The target was the Stage 0 sporulation protein A homolog from Eubacteriales.

Target sequence: MRGKLRMKVVIIDSYYLVRQGLKGLLSEDKDIEIAGEGSNIKEGLKLILEKRPDIAIVDLKLGQESGLEIVKEIKNNMIDCKLIILTTTSDYRDFRAAEQLGVEGYILKDALPEEIIYAIKIVNAGRKFYDANLMASAMRLDKRGLPSDDPVQNLTEREFEVLGALGNGYNNSEIANKLFITEYTVKKHIRQVLNKLNLYDRTQAAIYASNHGVVG

Starting minibinder sequence: GLSREQRIQLSHLLHLFATQVKEEIEEFRARVAARGGGDPEADRRDKAELERNIAELNRIYARRVEEVLA

Co-folded model of the target and the binder:
């Protein structure tokens, strides 16, 4: 009696406990099917090619090797599989490397269970999900001479102020009062923020702002 | 499959492991930063200790996972 296909996910991580923890976490969601697991690059690539999953969750550190090798192989061969990096660290250089390779998601392993599930669903829907703390770090580095292709730089001044107010937990009426604009205009700015930052909803924008120090 | 209780316990163990590993890495980075490169031997010793601590955490939590699955 299943009326739609379940999202197929594979897990590639060298730590047994992480694979079991993710299986426990993800098996609560009826829309997710765990199609397999692997512990290294060779197993991971074989698994992706054989199971044809919608999403592969890949650890950055696979023993002595980098999980980015899986990303390179999948992207270079244009294999239809979305890639989420799940890692223990928030090193800006690792994030930038993964972003430049075109990963669709980048999350920390200590993220809340619901955030991990949310990220998987957003990525499956064709959007990108990057950890809020990593985006804040990337913004600060851009202000120090990094390339100007950071999507936050595409925000107008008003959109940036609205993003900051969302991070402070203000509702639309409070934002409108603070910025001396109408609630209608606040809603329009929020929509533009979501579009320009490739974020799914207001909650994601508020998390983004709060964790990136874009609070005013 | 897994019972509801097992699913919750496994998810919790993942979170605890990830949190403790993150804390070890942050403490290591803070020590290296405080030295500012002035003692590379101390940096190497701290990194070796970090790796030992993470390996120990892995052993502890892997055993706890086996207990949940037993």
């Amino acid at each position: 009696m299943r009326g739609k296909l379940r999202m197929k996910v594979v897990i590639i991580d060298s730590y047994y406990l992480v694979r079991q923890g993710l299986k426990g976490l993800l098996s609560e969601d009826k829309d997710i099917e765990i199609a397999g697991e692997g512990s290294n690059i060779k197993e991971g690539l074989k698994l992706i090619l054989e199971k044809r999953p919608d999403i592969a969750i890949v650890d950055l550190k696979l023993g002595q090797e980098s999980g980015l090798e899986i990303v390179k192989e999948i992207k270079n061969n244009m294999i239809d599989c979305k890639l989420i990096i799940l890692t223990t660290t928030s090193d800006y250089r690792d994030f930038r490397a993964a972003e430049q390779l075109g990963v669709e998601g980048y999350i920390l392993k200590d993220a809340l269970p619901e955030e991990i599930i949310y990220a998987i669903k957003i990525v499956n829907a064709g959007r990108k999900f990057y950890d809020a703390n990593l985006m804040a770090s990337a913004m600060r580095l851009d202000k120090r001479g990094l390339p100007s292709d950071d999507p936050v730089q595409n925000l107008t001044e008003r959109e940036f102020e609205v993003l900051g107010a969302l991070g402070n937990g203000y509702n639309n009426s409070e934002i409108a009062n603070k910025l001396f604009i109408t609630e209608y205009t606040v809603k329009k700015h929020i929509r533009q923020v979501l579009n320009k930052l490739n974020l799914y909803d207001r909650t994601q924008a508020a998390i983004y702002a709060s964790n990136h120090g874009v609070v005013g | 499959g897994l019972s509801r209780e097992q699913r919750i316990q496994l998810s919790h163990l993942l979170h605890l492991f990830a949190t403790q590993v993150k804390e070890e890495i942050e403490e290591f980075r803070a020590r290296v930063a405080a030295r500012g490169g002035g003692d590379p031997e101390a940096d190497r010793r701290d990194k070796a200790e970090l790796e030992r601590n993470i390996a120990e955490l892995n052993r502890i939590y892997a055993r706890r996972v086996e207990e949940v699955l037993a």

All structures and outcomes described here were computed with a structural model and, although plausible, were not verified by experiment.

## Ala18Gly and Tyr61Leu

The binder mutations Ala18Gly and Tyr61Leu were together predicted to be very harmful relative to the starting design, the initial reference. Ala18, in helix 1, had rested against target Lys109 and Asp110, and Tyr61, in helix 2, against target Leu17. The variant could not be placed reliably. Both mutations removed packing surface, and glycine can destabilize a helix, so either may have been responsible.

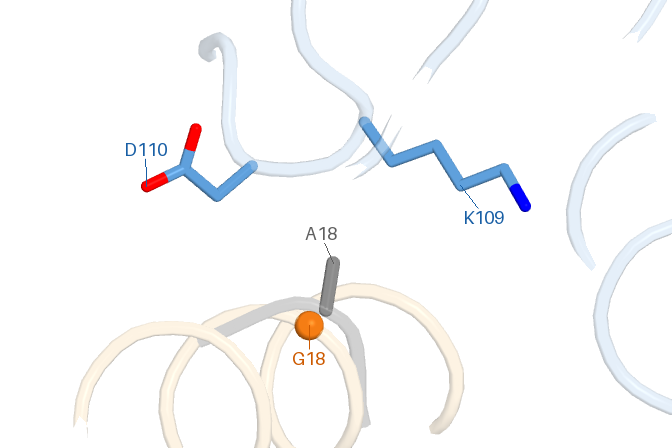
Ala18Gly on the earlier pose, near target Lys109 and Asp110, with the old side chain gray, the new orange and target residues blue. In every panel, a dashed line is a polar contact in that particular model; the discussion ignores those that don't recur across predictions.

## Leu10Thr

Leu10Thr was expected to be a much weaker binder. Leu10, in helix 1, had covered target Gln20 and Gly24, but no dependable complex emerged with threonine. Glycine leaves a helix surface open, and the shorter, more polar threonine probably covered it poorly.

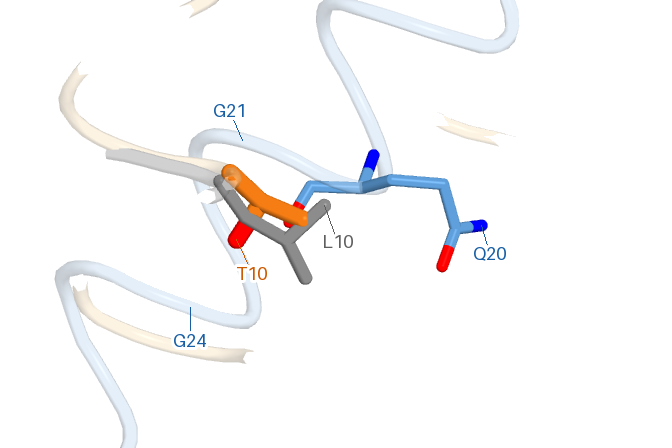
Leu10Thr on the earlier pose, beside target Gln20, Gly21 and Gly24.

## Leu13Val and Asn58Ile

The variant combining Leu13Val and Asn58Ile was predicted to bind far worse. Binder Leu13 had only grazed target Leu17, while Asn58, in helix 2, lay against target Tyr15. The new binding geometry was uncertain. Both replacements are β-branched and may have fitted the helices poorly.

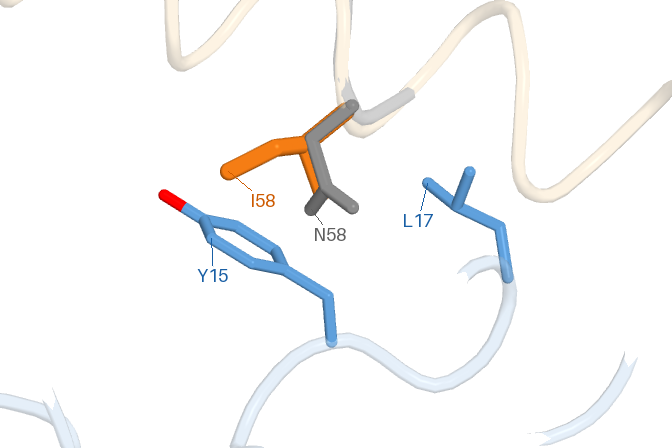
Asn58Ile on the earlier pose, near target Tyr15 and Leu17.

## His15Asn and Lys22Asn

Introducing His15Asn with Lys22Asn was predicted to be severely harmful. Both helix 1 residues had engaged target Asp110, His15 by packing and Lys22 through a salt bridge. Short, neutral asparagine probably served this acidic loop less well, although the model gave no trustworthy arrangement to inspect.

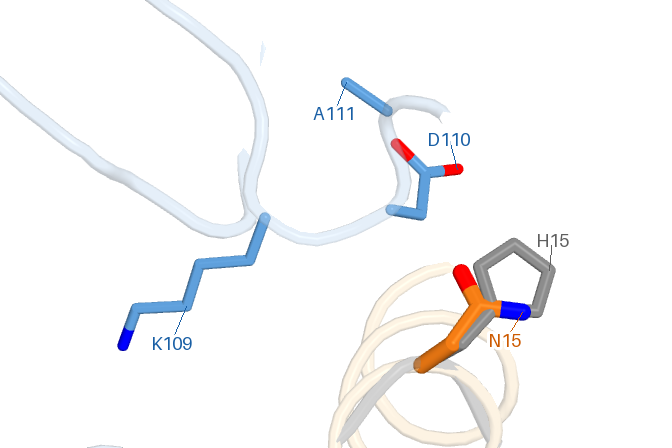
His15Asn on the earlier pose, beside target Lys109, Asp110 and Ala111.

## Leu14Phe and Glu66Leu

Leu14Phe with Glu66Leu was expected to give a far weaker binder. Binder Leu14 had occupied a nonpolar patch formed by target Val18, Gly21 and Leu22, and Glu66 had hydrogen-bonded to target Tyr16. The variant had no well-defined placement. Crowding by the ring and loss of the hydrogen bond were both possible causes.

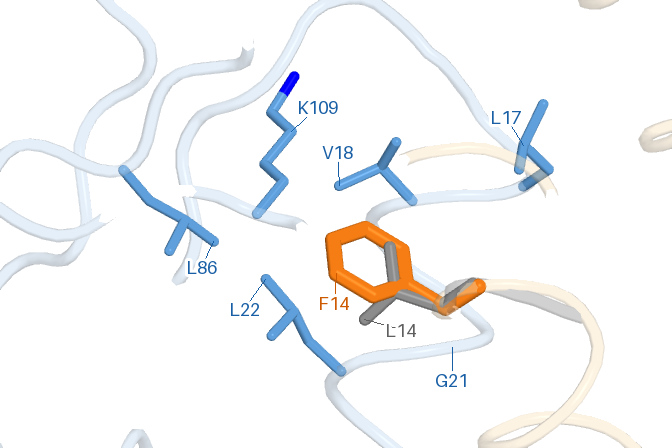
Leu14Phe on the earlier pose, among target Val18, Gly21, Leu22 and their neighbors.

## Leu10Phe and Ala18Ile

With Leu10Phe and Ala18Ile, the design was predicted to bind much worse. These mutations enlarged the side chains facing target Gln20 and Gly24, and target Lys109 and Asp110, respectively. No convincing complex was obtained, perhaps because added bulk at either site held helix 1 away from the target.

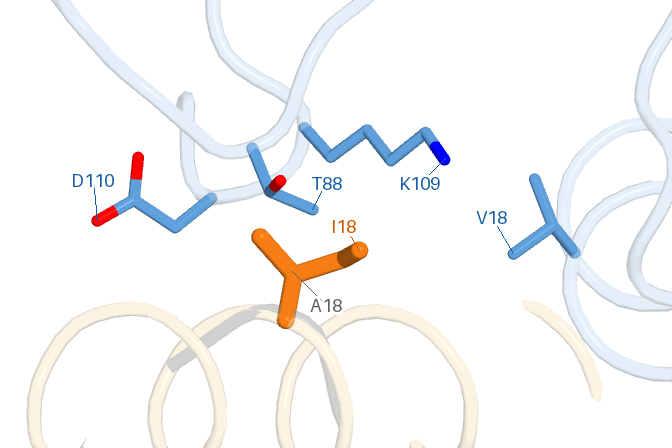
Ala18Ile on the earlier pose, near target Val18, Thr88, Lys109 and Asp110.

## Ser11Ala and Thr19Val

Ser11Ala and Thr19Val were jointly predicted to be helpful, and the variant became the reference. Binder Ala11 met target Leu25 as serine had, and Val19, like threonine, only brushed target Asp110. Alanine favors helices and suits a nonpolar neighbor, which may have mattered, but the two mutations were not separated.

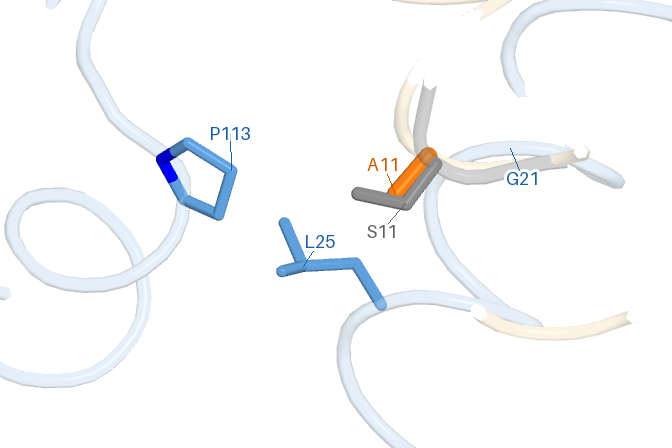
Ser11Ala beside target Gly21, Leu25 and Pro113.

## Ala62Thr

Ala62Thr was expected to be a stronger binder and was carried forward as the reference. This helix 2 position made only marginal contact with target Tyr16 and Leu17 before and after. Binder Ile25 lost contact with target Thr89, as did binder Val65 with target Tyr16, so the contacts did not explain the gain.

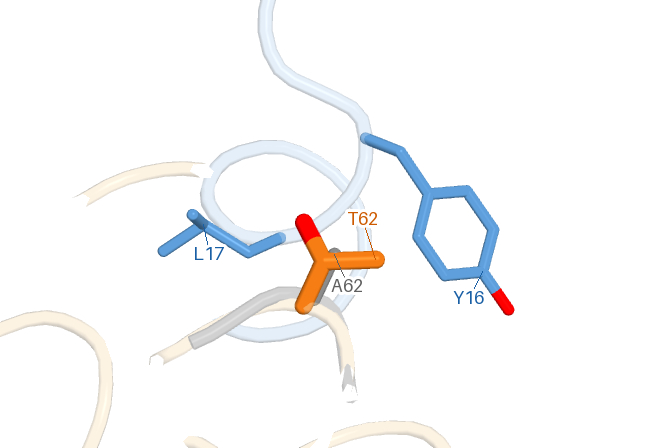
Ala62Thr near target Tyr16 and Leu17.

## Lys22Gln and Glu66Gln

The pair Lys22Gln and Glu66Gln was predicted to be highly harmful. In the reference, binder Lys22 formed a salt bridge with target Asp110, whereas Glu66 scarcely reached target Tyr16. The variant's position was unresolved. Loss of the salt bridge was a plausible cause, consistent with the Lys22Asn variant, although neither isolated it.

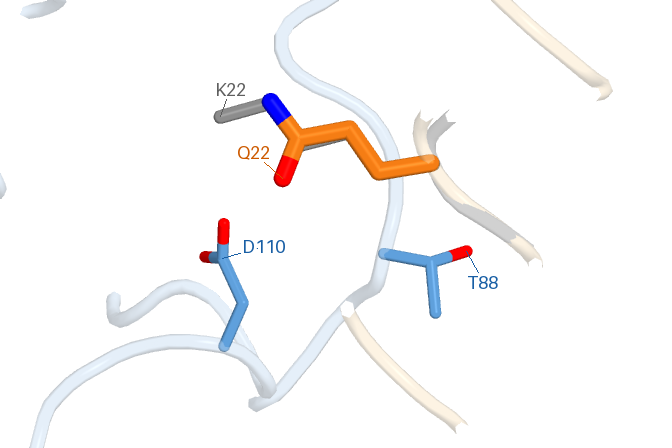
Lys22Gln on the earlier pose, near target Thr88 and Asp110.

## Leu14Phe

On its own, Leu14Phe was predicted to be harmless but no improvement, and the reference was retained. The ring kept leucine's contacts and also reached target Lys109 and Ile116. Binder Arg4 and Arg7 gained salt bridges to target Glu28, but Leu10 left target Gly24 and His15 lost its hydrogen bond to the target Asp110 backbone. This tolerance cast suspicion on Glu66Leu in the earlier pair, although the reference had since changed.

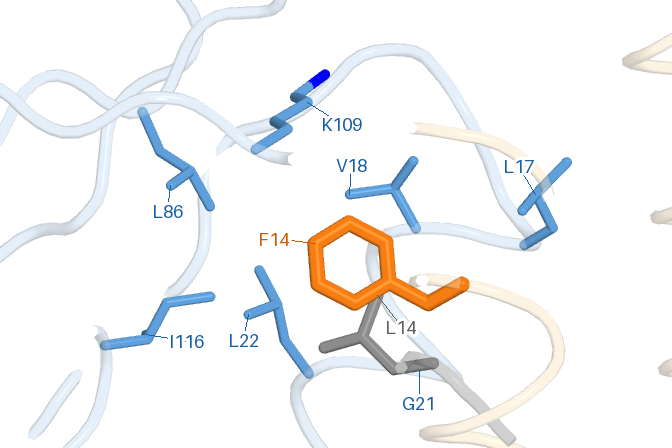
Leu14Phe among target Val18, Gly21, Leu22, Lys109 and Ile116.

## Ile8Leu and Phe17Trp

The variant bearing Ile8Leu and Phe17Trp was predicted to bind about as well as the reference, and was not adopted. Binder Leu8 reached target Glu28, where isoleucine had made no stable contact. Trp17 retained phenylalanine's partners, target Leu17 and Val18, and added Tyr15, Thr88 and Lys109. Lost hydrogen bonds from binder Arg7 and His15 may have offset this packing.

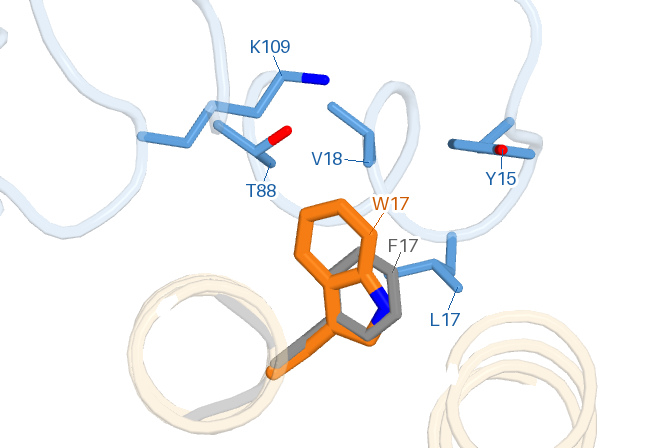
Phe17Trp, with the old binder on the new pose, among target Tyr15, Leu17, Val18, Thr88 and Lys109.

## Phe17Trp

Phe17Trp alone was expected to be neither a stronger nor a weaker binder, leaving the reference unchanged. The indole made the same extended contacts. Binder His15 gained contacts with target Ala111 and Leu112, while Arg7 exchanged its hydrogen bond to target Ser27 for a salt bridge with Glu28. The site apparently accepted a larger ring without rewarding it.

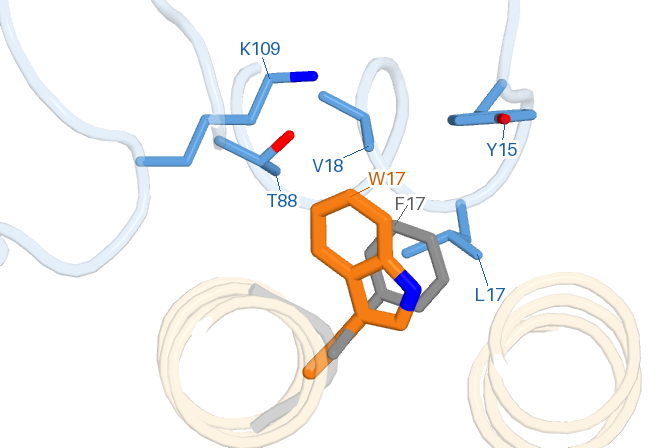
Phe17Trp against target Tyr15, Leu17, Val18, Thr88 and Lys109.

## Leu69Glu

Leu69Glu was predicted to bind far worse. Near the end of helix 2, leucine had lightly touched target Tyr16 and Gln20, and glutamate formed a hydrogen bond to Tyr16. Binder Arg7 lost its hydrogen bond to target Ser27 and its packing there and at Glu28, although Arg4 and Arg7 gained salt bridges to Glu28. The charge may have disturbed nonpolar packing within the binder, but the contacts gave no clear explanation.

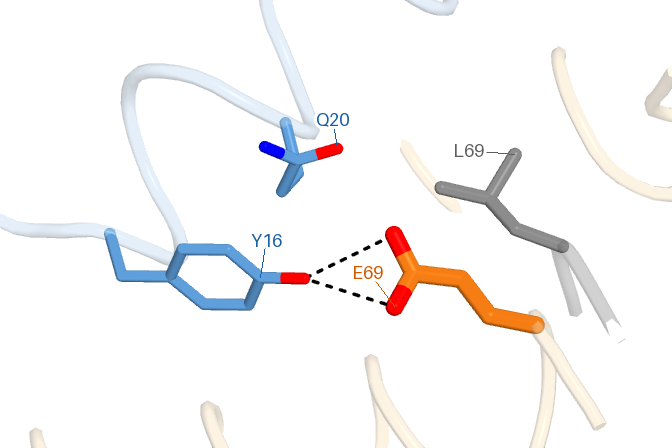
Leu69Glu beside target Tyr16 and Gln20.

## His15Phe and Asn58Asp

Together, His15Phe and Asn58Asp were predicted to be very harmful. The binder adopted a different pose, in which Phe15 lacked histidine's hold on target Asp110 and lay against target Val18, Gly21, Leu22 and Lys109. Binder Asp58 lost asparagine's contact with target Tyr15. The ring may have been drawn to the patch normally filled by Leu14, though neither mutation was tested alone.

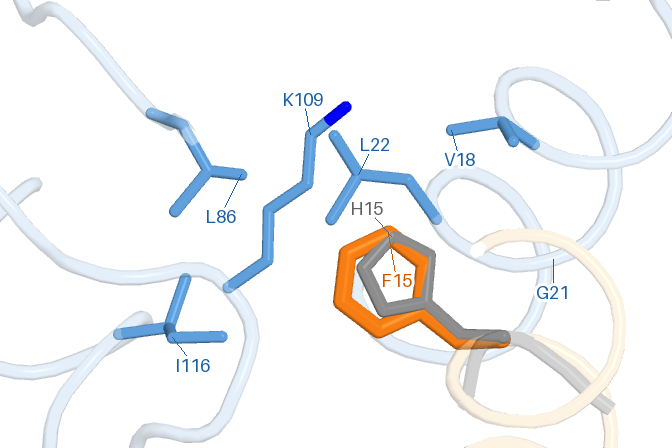
His15Phe, with the old binder on the new pose, near target Val18, Gly21, Leu22 and Lys109.

## Leu2Phe and Leu69Phe

Leu2Phe with Leu69Phe was predicted to be harmless, without displacing the reference. In the binder's N-terminal loop, Phe2 settled against target Lys23 and Gly24, whereas leucine had skimmed Gly24 and Ser27. Phe69 remained peripheral to target Tyr16 and Gln20, suggesting that this position accepted nonpolar bulk more readily than negative charge.

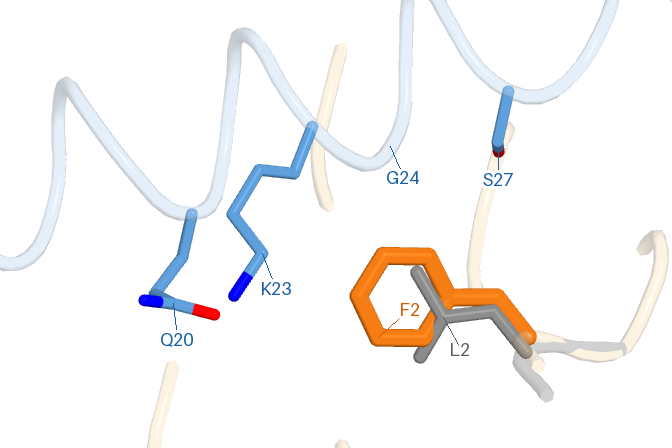
Leu2Phe, with the old binder on the new pose, near target Gln20, Lys23, Gly24 and Ser27.

## Val19Asn and Arg29Thr

Val19Asn combined with Arg29Thr was expected to be a weaker binder. Position 19 stayed at the fringe of target Asp110, but Thr29 lost arginine's hydrogen bond to target Thr89 and salt bridge with Asp91. The binder shifted, and its Arg7 lost the hydrogen bond to target Ser27. Removing the long, basic side chain was a likely cause, although Val19Asn may have contributed.

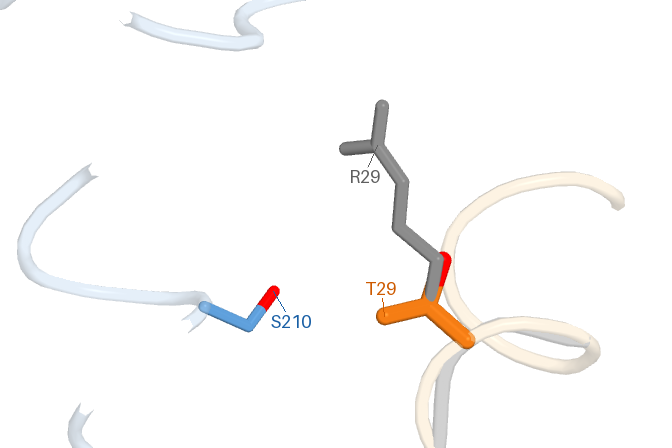
Arg29Thr, with the old binder on the new pose and target Ser210 shown.

## Requirements of the interface

The best design carried Ser11Ala, Thr19Val and Ala62Thr. It was predicted to bind far better than the starting design, with a confidently modelled interface.

Final sequence: GLSREQRIQLAHLLHLFAVQVKEEIEEFRARVAARGGGDPEADRRDKAELERNIAELNRIYTRRVEEVLA

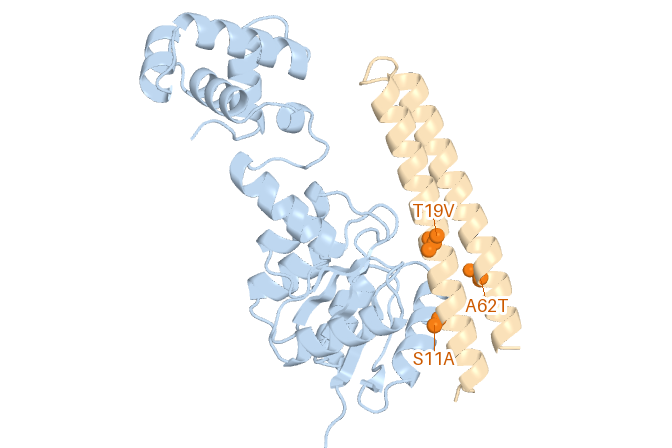
The final complex, with the target pale blue, the binder pale orange and the mutated side chains as orange spheres.

The predictions favored a nonpolar face on helix 1, with Leu10 over target Gln20 and Gly24, Ala11 against Leu25, Leu14 on Val18, Gly21 and Leu22, and Phe17 on Leu17 and Val18. Binder Ala18 and Val21 continued this face toward target Lys109 and Thr88. From helix 2, Asn58 met target Tyr15, while Tyr61 and Val65 covered target Leu17.

Around this core, the model favored basic or hydrogen-bonding side chains: Arg7 at target Ser27 and Glu28, His15 and Lys22 at Asp110, and Arg29 at Thr89 and Asp91. Larger aromatic residues at binder positions 2, 14, 17 and 69 were tolerated without predicted benefit. The clearest substitutions to avoid were threonine at position 10 and glutamate at 69. On the weaker evidence of paired mutations, the predictions also favored keeping alanine at 18, histidine at 15, and the positive charges at 22 and 29.